This notebook follows a computed design campaign against a transcription factor of the ArsR/SmtB family, from the Bacillus cereus group; the sequence used may be one domain of it. The family consists of bacterial DNA-binding regulators, many of which respond to metal ions.

Target sequence: MKGKEKKMNTKGSNIKVAIEDLEMIRTLSHPVRMQIAVELTLHTEYHVADLMGILDLPQADVSTALKYLRGKNIVAFRQEGQRRYYRLNNEKIRKIVEILI

The site combined helices and loops. Its greasy part included Ile25, Leu28, Pro31, Met34, Ile96 and Leu100 of the target. Beside it lay a more polar stretch with the target's Gln35, Glu39 and Tyr46, and the acidic Asp56 sat further along.

The binder was a 76-residue minibinder with three helices.

Starting binder: MRERMERDLAAAEEAVARLEAIGALTRQARNLLAGARFFRLVARIGLEELDMEPELEEFKRLLERMAEREERRARQ

Backbone model:
């Protein structure tokens, strides 16, 4: 994926999109995952409870989205006691989000 | 296939228009607007190999949830 500079052929052409780019596109198209990406772009890190309150979403929604993002190495966390503080771990994603907000 | 892409684009454009019309965006609406803008971008590109129906349905659910919360606040 070429991010903002990337030109996808808009005529349904022979351009082959890398598997990683398709996965990134699908990741960010999910609205809970996008909301988390926005918040982690604007603030260094959040605990799950912070995101629940900010997004006004149940723990299951937030935790499922964080697990997905963690599995793709888009977010990472540090452990402090019993709390995990998540941060954005992908500069390409950060730049994409900055264009959208 | 093509009908799907046209439906996805129409839904994305409606969501962007609805969220932009709010004016003074709440934090939640700002976050949803970023998602709607990205979904619109993807729909405009028209990648036939991407079936985004699950993401569209989740987006509709979140918009409805946000609308319900606003209605409850207005009644209180």
């Amino acid at each position: 994926m070429k991010g903002k500079e990337k030109k996808m052929n808009t005529k349904g052409s022979n351009i082959k999109v890398a598997i990683e780019d398709l996965e990134m596109i699908r990741t960010l198209s999910h609205p809970v995952r996008m909301q988390i990406a926005v918040e982690l772009t604007l603030h260094t890190e959040y605990h799950v409870a912070d995101l629940m309150g900010i997004l006004d979403l149940p723990q299951a929604d937030v935790s499922t989205a964080l697990k997905y993002l963690r599995g793709k190495n888009i977010v990472a966390f540090r452990q402090e006691g019993q709390r995990r503080y998540y941060r954005l771990n992908n500069e390409k994603i950060r730049k994409i989000v900055e264009i959208l907000i | 296939m093509r009908e799907r892409m046209e439906r996805d684009l129409a839904a994305a454009e409606e969501a962007v228009a609805r969220l932009e019309a709010i004016g003074a965006l709440t934090r939640q609406a700002r976050n949803l607007l970023a998602g709607a803008r990205f979904f619109r971008l993807v729909a405009r590109i028209g990648l036939e190999e991407l079936d985004m129906e699950p993401e569209l349905e989740e987006f509709k659910r979140l918009l409805e949830r946000m609308a319900e919360r606003e209605e409850r606040r207005a009644r209180q």

At the start, helix 2 supplied most of the contacts. The binder's Arg27 and Arg30 paired with the target's Glu39, and its Phe38 sat among the greasy residues. On helix 3, the binder's Phe59 and Leu62 lay against the target's Pro31. The structures and binding effects described here are all model predictions, not laboratory results. "Template" means the best design so far, against which each trial was compared.

## Trial 1: positions 37 and 50

The mutations were lysine in place of Arg37 on helix 2 and valine in place of Leu50 in the following loop. Arg37 hydrogen-bonded to the backbone of the target's Leu100, while Leu50 packed against the target's Leu22.

The double mutant ranked lower, and the template was kept. Lys37 held the hydrogen bond and also packed on Leu100, but Val50 made only slight contact with the target's Ile25. The shorter side chain at 50 may have cost greasy contact, though the pair was not separated.

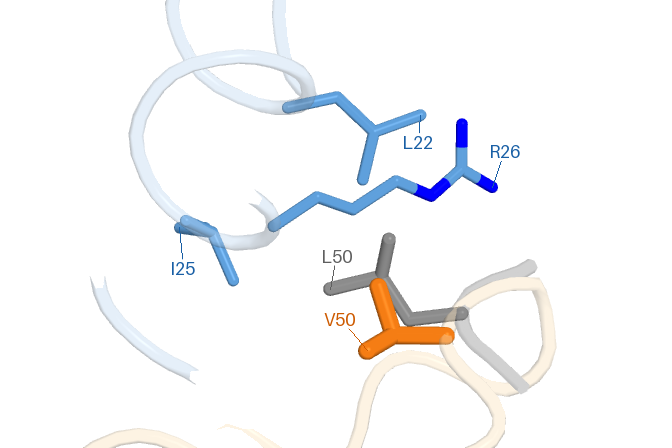
Valine (orange) in place of Leu50 (gray), with the target's Leu22, Ile25 and Arg26 in blue. Each close-up shows one of several predicted models, with close polar atoms joined by dashes; the text follows the consensus of the predictions, so the two can differ.

## Trial 2: positions 27 and 30

Methionine in place of Arg27 was combined with proline in place of Arg30, both on helix 2. Each arginine formed a salt bridge with the target's Glu39; Arg27 also hydrogen-bonded to the target's Tyr46 and packed on its Ile54.

Predicted affinity decreased sharply, and the template stayed. The model gave no trustworthy placement, so no new contacts could be read. Losing both positive charges opposite Glu39 is a likely factor, as is proline's tendency to disrupt a helix.

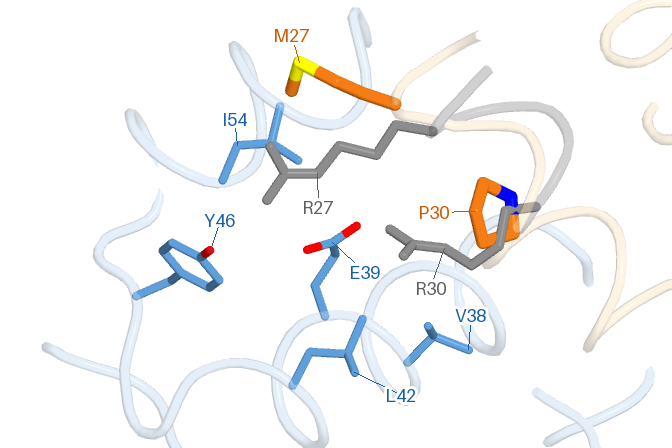
Methionine in place of Arg27 and proline in place of Arg30, with the target's Val38, Glu39, Leu42, Tyr46 and Ile54.

## Trial 3: positions 14 and 45

Arginine in place of Glu14 on helix 1 was tried with serine in place of Ile45, near the end of helix 2. Glu14 had no steady contact with the target, and Ile45 only grazed the target's Thr10.

The pair was predicted to stabilize the complex and became the new template. Neither new side chain held a steady contact. Elsewhere, the binder's Phe59 gained packing on the target's Ser29 and His30, but the contacts do not explain the gain.

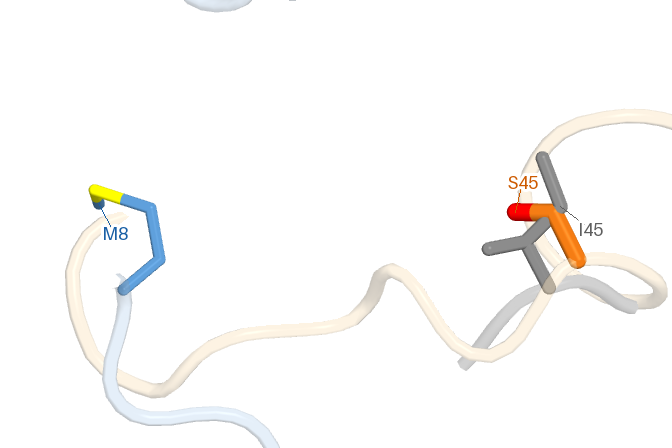
Serine in place of Ile45, with the target's Met8.

## Trial 4: positions 27 and 66

Tyrosine in place of Arg27 came with asparagine in place of Met66 on helix 3. Arg27 still had its salt bridge to the target's Glu39 and its contacts with Tyr46 and Ile54; Met66 packed on the target's Pro31.

The double mutant ranked far lower, leaving the template unchanged. Tyr27 packed on the target's Glu39, Leu42 and Ile54 and hydrogen-bonded to Glu39, but it carried no positive charge to pair with that acid. Asn66 lost its steady contact, so either mutation could have contributed.

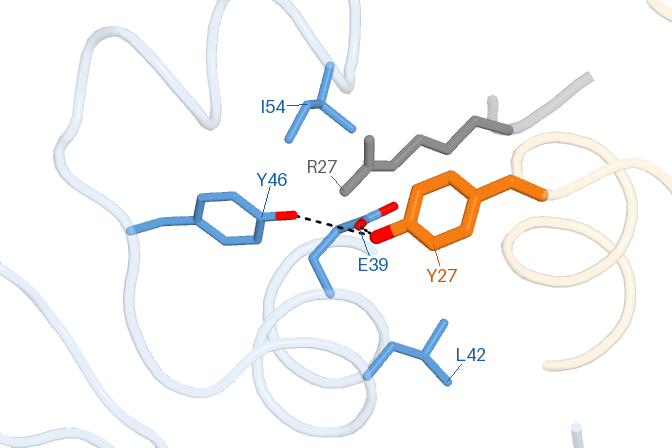
Tyrosine in place of Arg27, with the target's Glu39, Leu42, Tyr46 and Ile54.

## Trial 5: positions 2 and 55

The mutations were phenylalanine in place of Arg2 on helix 1 and threonine in place of Glu55 on helix 3. Arg2 had no steady target contact. In this template, Glu55 packed on the target's Arg26 and formed a salt bridge with it.

Predicted affinity was essentially unchanged, and the template was retained. The binder shifted, Phe2 stayed free of steady contact, and Thr55 packed on the target's Ser29. The lost salt bridge may have been offset by new packing from the binder's Leu32 and Phe39.

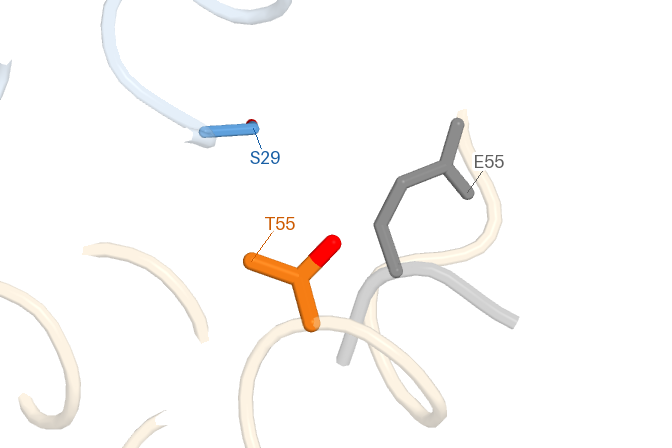
Threonine in place of Glu55, with the old binder laid onto the new pose and the target's Ser29.

## Trial 6: positions 49 and 59

Threonine in place of Glu49, in the loop, was paired with tyrosine in place of Phe59 on helix 3. Glu49 packed on the target's Asn9. Phe59 covered the target's Ser29, His30 and Pro31.

This version ranked lower and was not carried forward. Tyr59 kept all three contacts, whereas Thr49 only brushed the target's Leu22. The added hydroxyl at 59 may suit this surface poorly, but the loss at 49 is an equally open explanation.

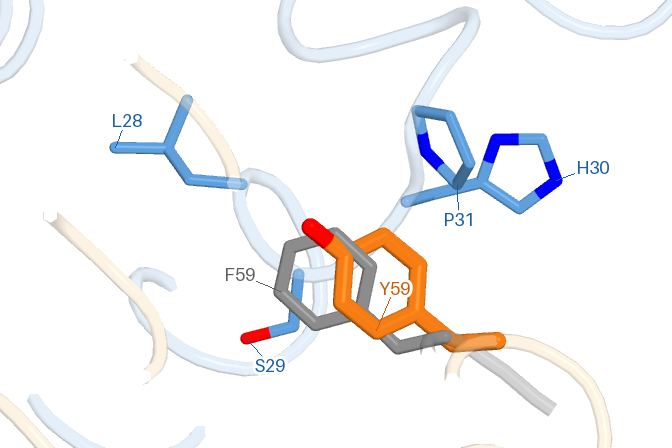
Tyrosine in place of Phe59, with the target's Leu28, Ser29, His30 and Pro31.

## Trial 7: positions 2 and 30

Glutamate in place of Arg2 was tested with lysine in place of Arg30. Arg2 again touched nothing steadily, and Arg30 formed a salt bridge with the target's Glu39.

The result was level with the template, which stayed in use. Lys30 made no steady contact after a shift in pose, so its salt bridge was gone. With Arg27 still present to pair with Glu39, the second charge may have been partly redundant.

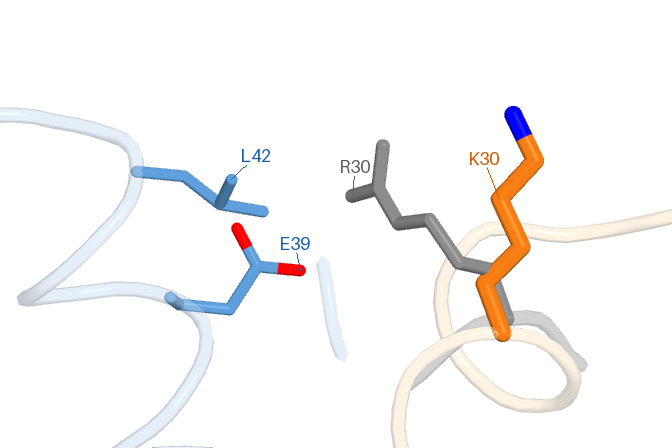
Lysine in place of Arg30, with the target's Glu39 and Leu42.

## Trial 8: positions 37 and 73

Leucine in place of Arg37 joined lysine in place of Arg73 on helix 3. Arg37 packed on the target's Leu100 and hydrogen-bonded to its backbone; Arg73 packed on the target's Asp56 and formed a salt bridge with it.

No meaningful change in affinity was predicted, and the template remained. Leu37 lost the hydrogen bond and kept only light contact with Leu100. Lys73 preserved the salt bridge, as its positive charge would allow.

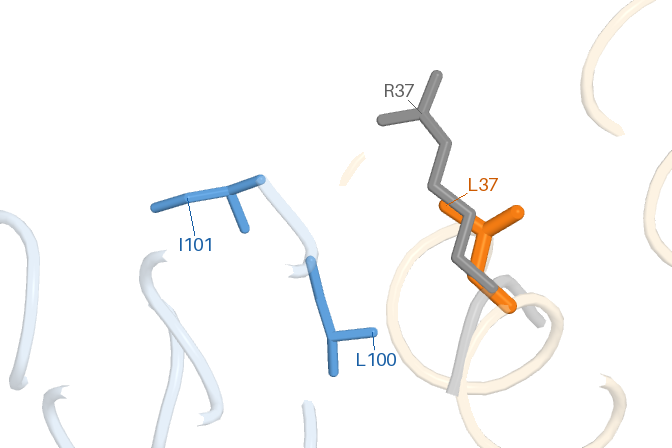
Leucine in place of Arg37, with the target's Leu100 and Ile101.

## Trial 9: position 38

Tyrosine in place of Phe38 was tried alone. On helix 2, Phe38 packed on the target's Ile25, Leu28, Ser29, Met34, Ile96 and Leu100.

The mutation was predicted to destabilize the complex, so the template was kept. Tyr38 retained every one of those contacts and added a hydrogen bond to the backbone of Ile25. The likely cost was placing a polar hydroxyl in mostly greasy surroundings.

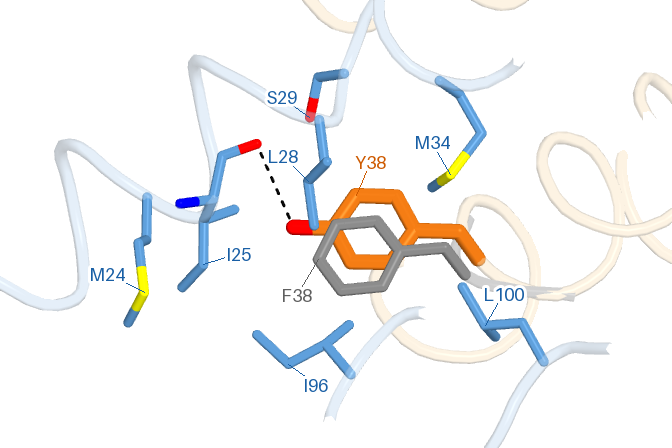
Tyrosine in place of Phe38, with the target's Met24, Ile25, Leu28, Ser29, Met34, Ile96 and Leu100.

## Trial 10: positions 47 and 60

Glutamine in place of Leu47, in the loop, was combined with glycine in place of Lys60 on helix 3. Leu47 lightly touched the target's Ile25; Lys60 had no steady contact.

The pair ranked higher and became the new template. Gln47 made slight contact with the target's Val17, and Gly60 made none that lasted. The pose shifted, bringing the binder's Phe39 onto the target's Ser29 and Met34, although Arg30 lost its salt bridge. The contacts do not show which mutation helped.

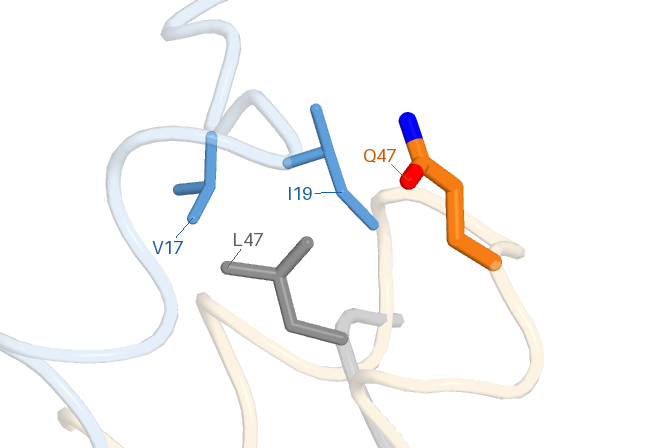
Glutamine in place of Leu47, with the old binder laid onto the new pose and the target's Val17 and Ile19.

## Trial 11: positions 28 and 59

Histidine in place of Gln28, on helix 2, accompanied tryptophan in place of Phe59. Gln28 packed on the target's Leu55 and hydrogen-bonded to the backbone of Ile54. Phe59 packed on the target's His30, Pro31 and Met34.

Predicted affinity fell by a large margin, and the template stood. His28 turned to the target's Gln35, while Trp59 kept its predecessor's contacts and added Ser29. The larger ring may have fitted less well, but the change at 28 clouds the reading.

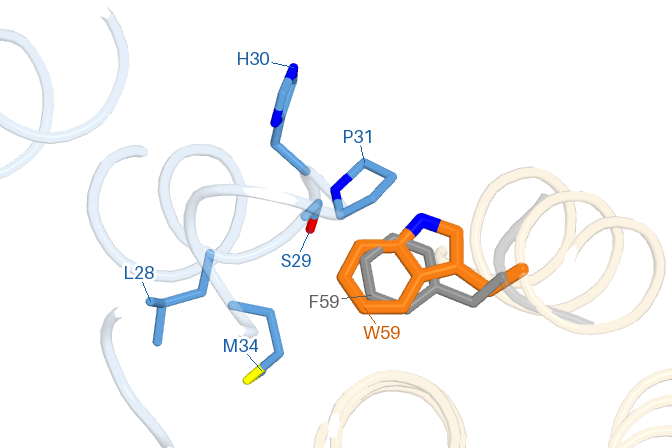
Tryptophan in place of Phe59, with the target's Leu28, Ser29, His30, Pro31 and Met34.

## Trial 12: positions 28 and 38

Histidine in place of Gln28 appeared again, now with asparagine in place of Phe38. Gln28 had the contacts just described, and Phe38 packed on the target's Ile25, Leu28, Met34, Ile96 and Leu100.

The complex was predicted to be strongly destabilized, and the template was unchanged. Its placement was too uncertain to yield contacts. Replacing a large aromatic with a small polar side chain in a greasy pocket is a likely contributor.

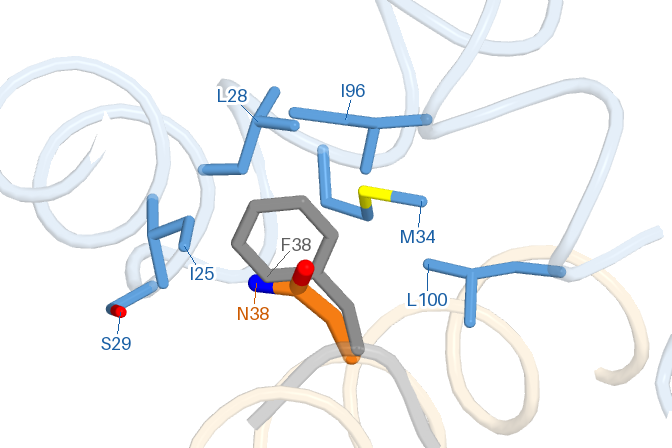
Asparagine in place of Phe38, with the target's Ile25, Leu28, Ser29, Met34, Ile96 and Leu100.

## Trial 13: position 62

Histidine in place of Leu62 was the only mutation. Leu62, on helix 3, packed on the target's Pro31.

It ranked far lower, and the template was kept. His62 still packed on Pro31 and gained a hydrogen bond to the target's Gln35, but the pose shifted and the binder's Asn31 lost its hydrogen bond to Glu39. A more polar ring was probably a poor substitute for leucine here.

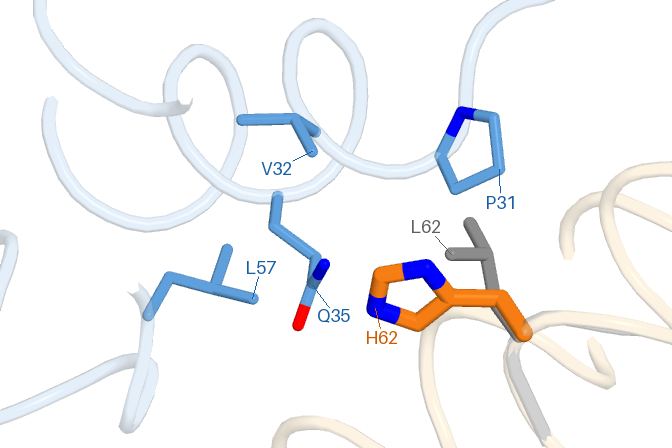
Histidine in place of Leu62, with the old binder laid onto the new pose and the target's Pro31, Val32, Gln35 and Leu57.

## Trial 14: positions 39 and 47

Proline in place of Phe39, on helix 2, was paired with a return to leucine in place of Gln47. Phe39 packed on the target's Leu28, Ser29 and Met34; Gln47 barely reached Val17.

A large drop in affinity was predicted, so neither mutation was carried forward. Leu47 packed on Val17, but Pro39 had no steady contact. Loss of the aromatic ring and proline's poor fit within a helix offer a plausible reason.

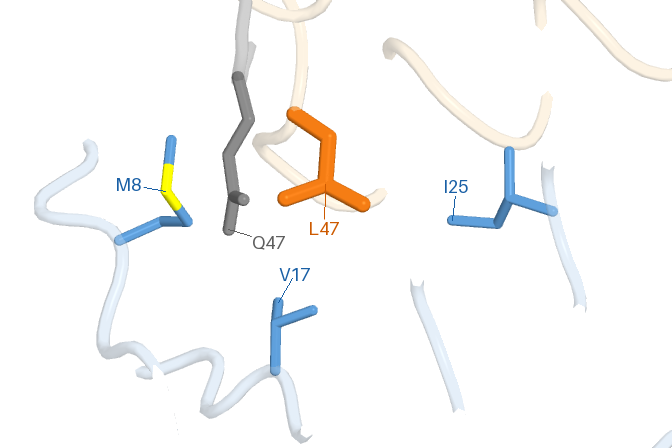
Leucine in place of Gln47, with the old binder laid onto the new pose and the target's Met8, Val17 and Ile25.

## Trial 15: position 34

Valine in place of Ala34 was tested by itself. Ala34, on helix 2, made only light contact with the target's Val38, Leu100 and Ile101.

Predicted affinity increased, and this design became the template. Val34 packed on the target's Val38 and Ile101. Its slightly larger greasy side chain probably filled space that alanine had left.

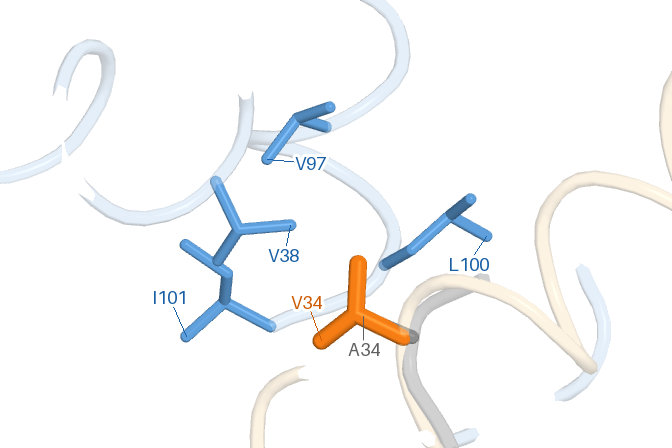
Valine in place of Ala34, with the target's Val38, Val97, Leu100 and Ile101.

## Trial 16: position 35

Aspartate in place of Gly35 was the sole mutation. Gly35, on helix 2, lightly touched the target's Met34.

The mutant ranked far below the template, which was retained. No dependable pose emerged. A larger, charged side chain was probably unwelcome so close to greasy Met34.

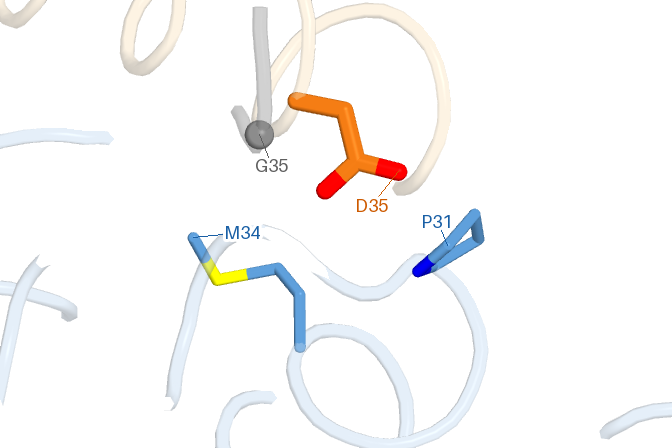
Aspartate in place of Gly35, with the target's Pro31 and Met34.

## Trial 17: position 28

Tyrosine in place of Gln28 was tried alone. In this template, Gln28 packed on the target's Leu55.

The mutation was predicted to destabilize the complex, and the template remained. Tyr28 packed on the target's Gln35 and Leu57, and its backbone hydrogen-bonded to Gln35. Meanwhile the binder's Arg27 lost its hydrogen bond to Tyr46, and Leu32 lost its packing on Gln35. The bulkier ring may have disturbed its neighbors.

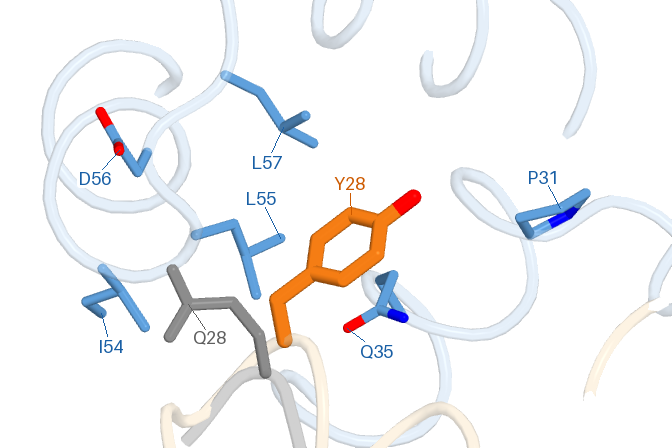
Tyrosine in place of Gln28, with the target's Pro31, Gln35, Ile54, Leu55, Asp56 and Leu57.

## Trial 18: positions 27 and 31

Methionine in place of Arg27 was combined with serine in place of Asn31, both on helix 2. Arg27 had its salt bridge to the target's Glu39, its hydrogen bond to Tyr46 and its packing on Ile54. Asn31 packed on the target's Gln35, Val38 and Glu39 and hydrogen-bonded to Glu39.

Predicted affinity decreased greatly, and the template was kept. Ser31 preserved the hydrogen bond and most of the packing, but Met27 only packed on Glu39. The missing positive charge at 27 is the likelier cause, though the two were not tested apart.

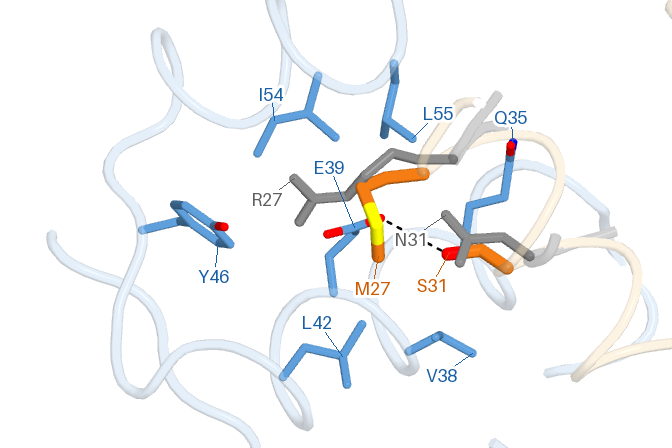
Methionine in place of Arg27 and serine in place of Asn31, with the target's Gln35, Val38, Glu39, Leu42, Tyr46, Ile54 and Leu55.

## The best design

The design from Trial 15 finished as the overall best, ranking far above the starting binder. It carried Arg14, Val34, Ser45, Gln47 and Gly60.

Final binder: MRERMERDLAAAERAVARLEAIGALTRQARNLLVGARFFRLVARSGQEELDMEPELEEFGRLLERMAEREERRARQ

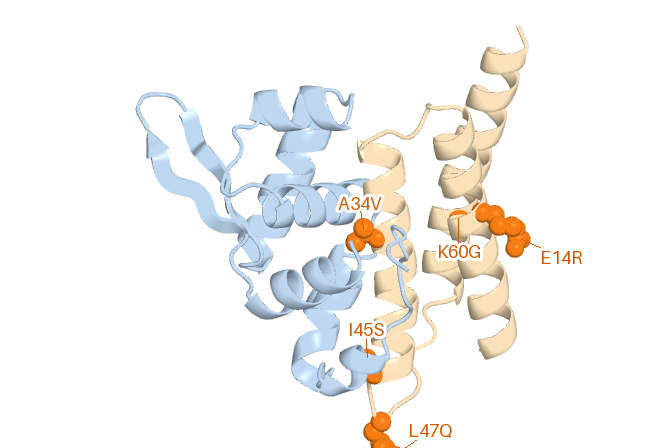
The whole final complex, with the target in pale blue, the binder in pale orange and the side chains that differ from the start as orange spheres.

## What this target wants from a binder

The predictions favored a helix with a greasy face and a positively charged end. Position 38 carried the center of the interface and called for phenylalanine: tyrosine alone ranked lower despite keeping its contacts, and asparagine did much worse in a pair. Valine at 34 improved on alanine, while Gly35 did not tolerate aspartate. Leucine at 62 was clearly preferred to histidine. Phenylalanine also looked best at 39 and 59, but their replacements were tested only in pairs.

Opposite the target's Glu39, arginine at 27 appeared most important. All three pairs that removed it fell far behind, although none isolated the position. Arg30 seemed more dispensable, provided Arg27 remained. Glutamine at 28 was preferred to tyrosine, and histidine there appeared only in poor pairs.

Positions 2, 37, 55 and 73 tolerated the changes made in level-ranking pairs, so they seem less demanding. The gains that came with Arg14 and Ser45, and with Gln47 and Gly60, remain unexplained by contacts and cannot be assigned to single residues. Overall, the predictions favor keeping the greasy center aromatic and free of added polar groups, preserving the positive charge at 27, and avoiding proline within helix 2.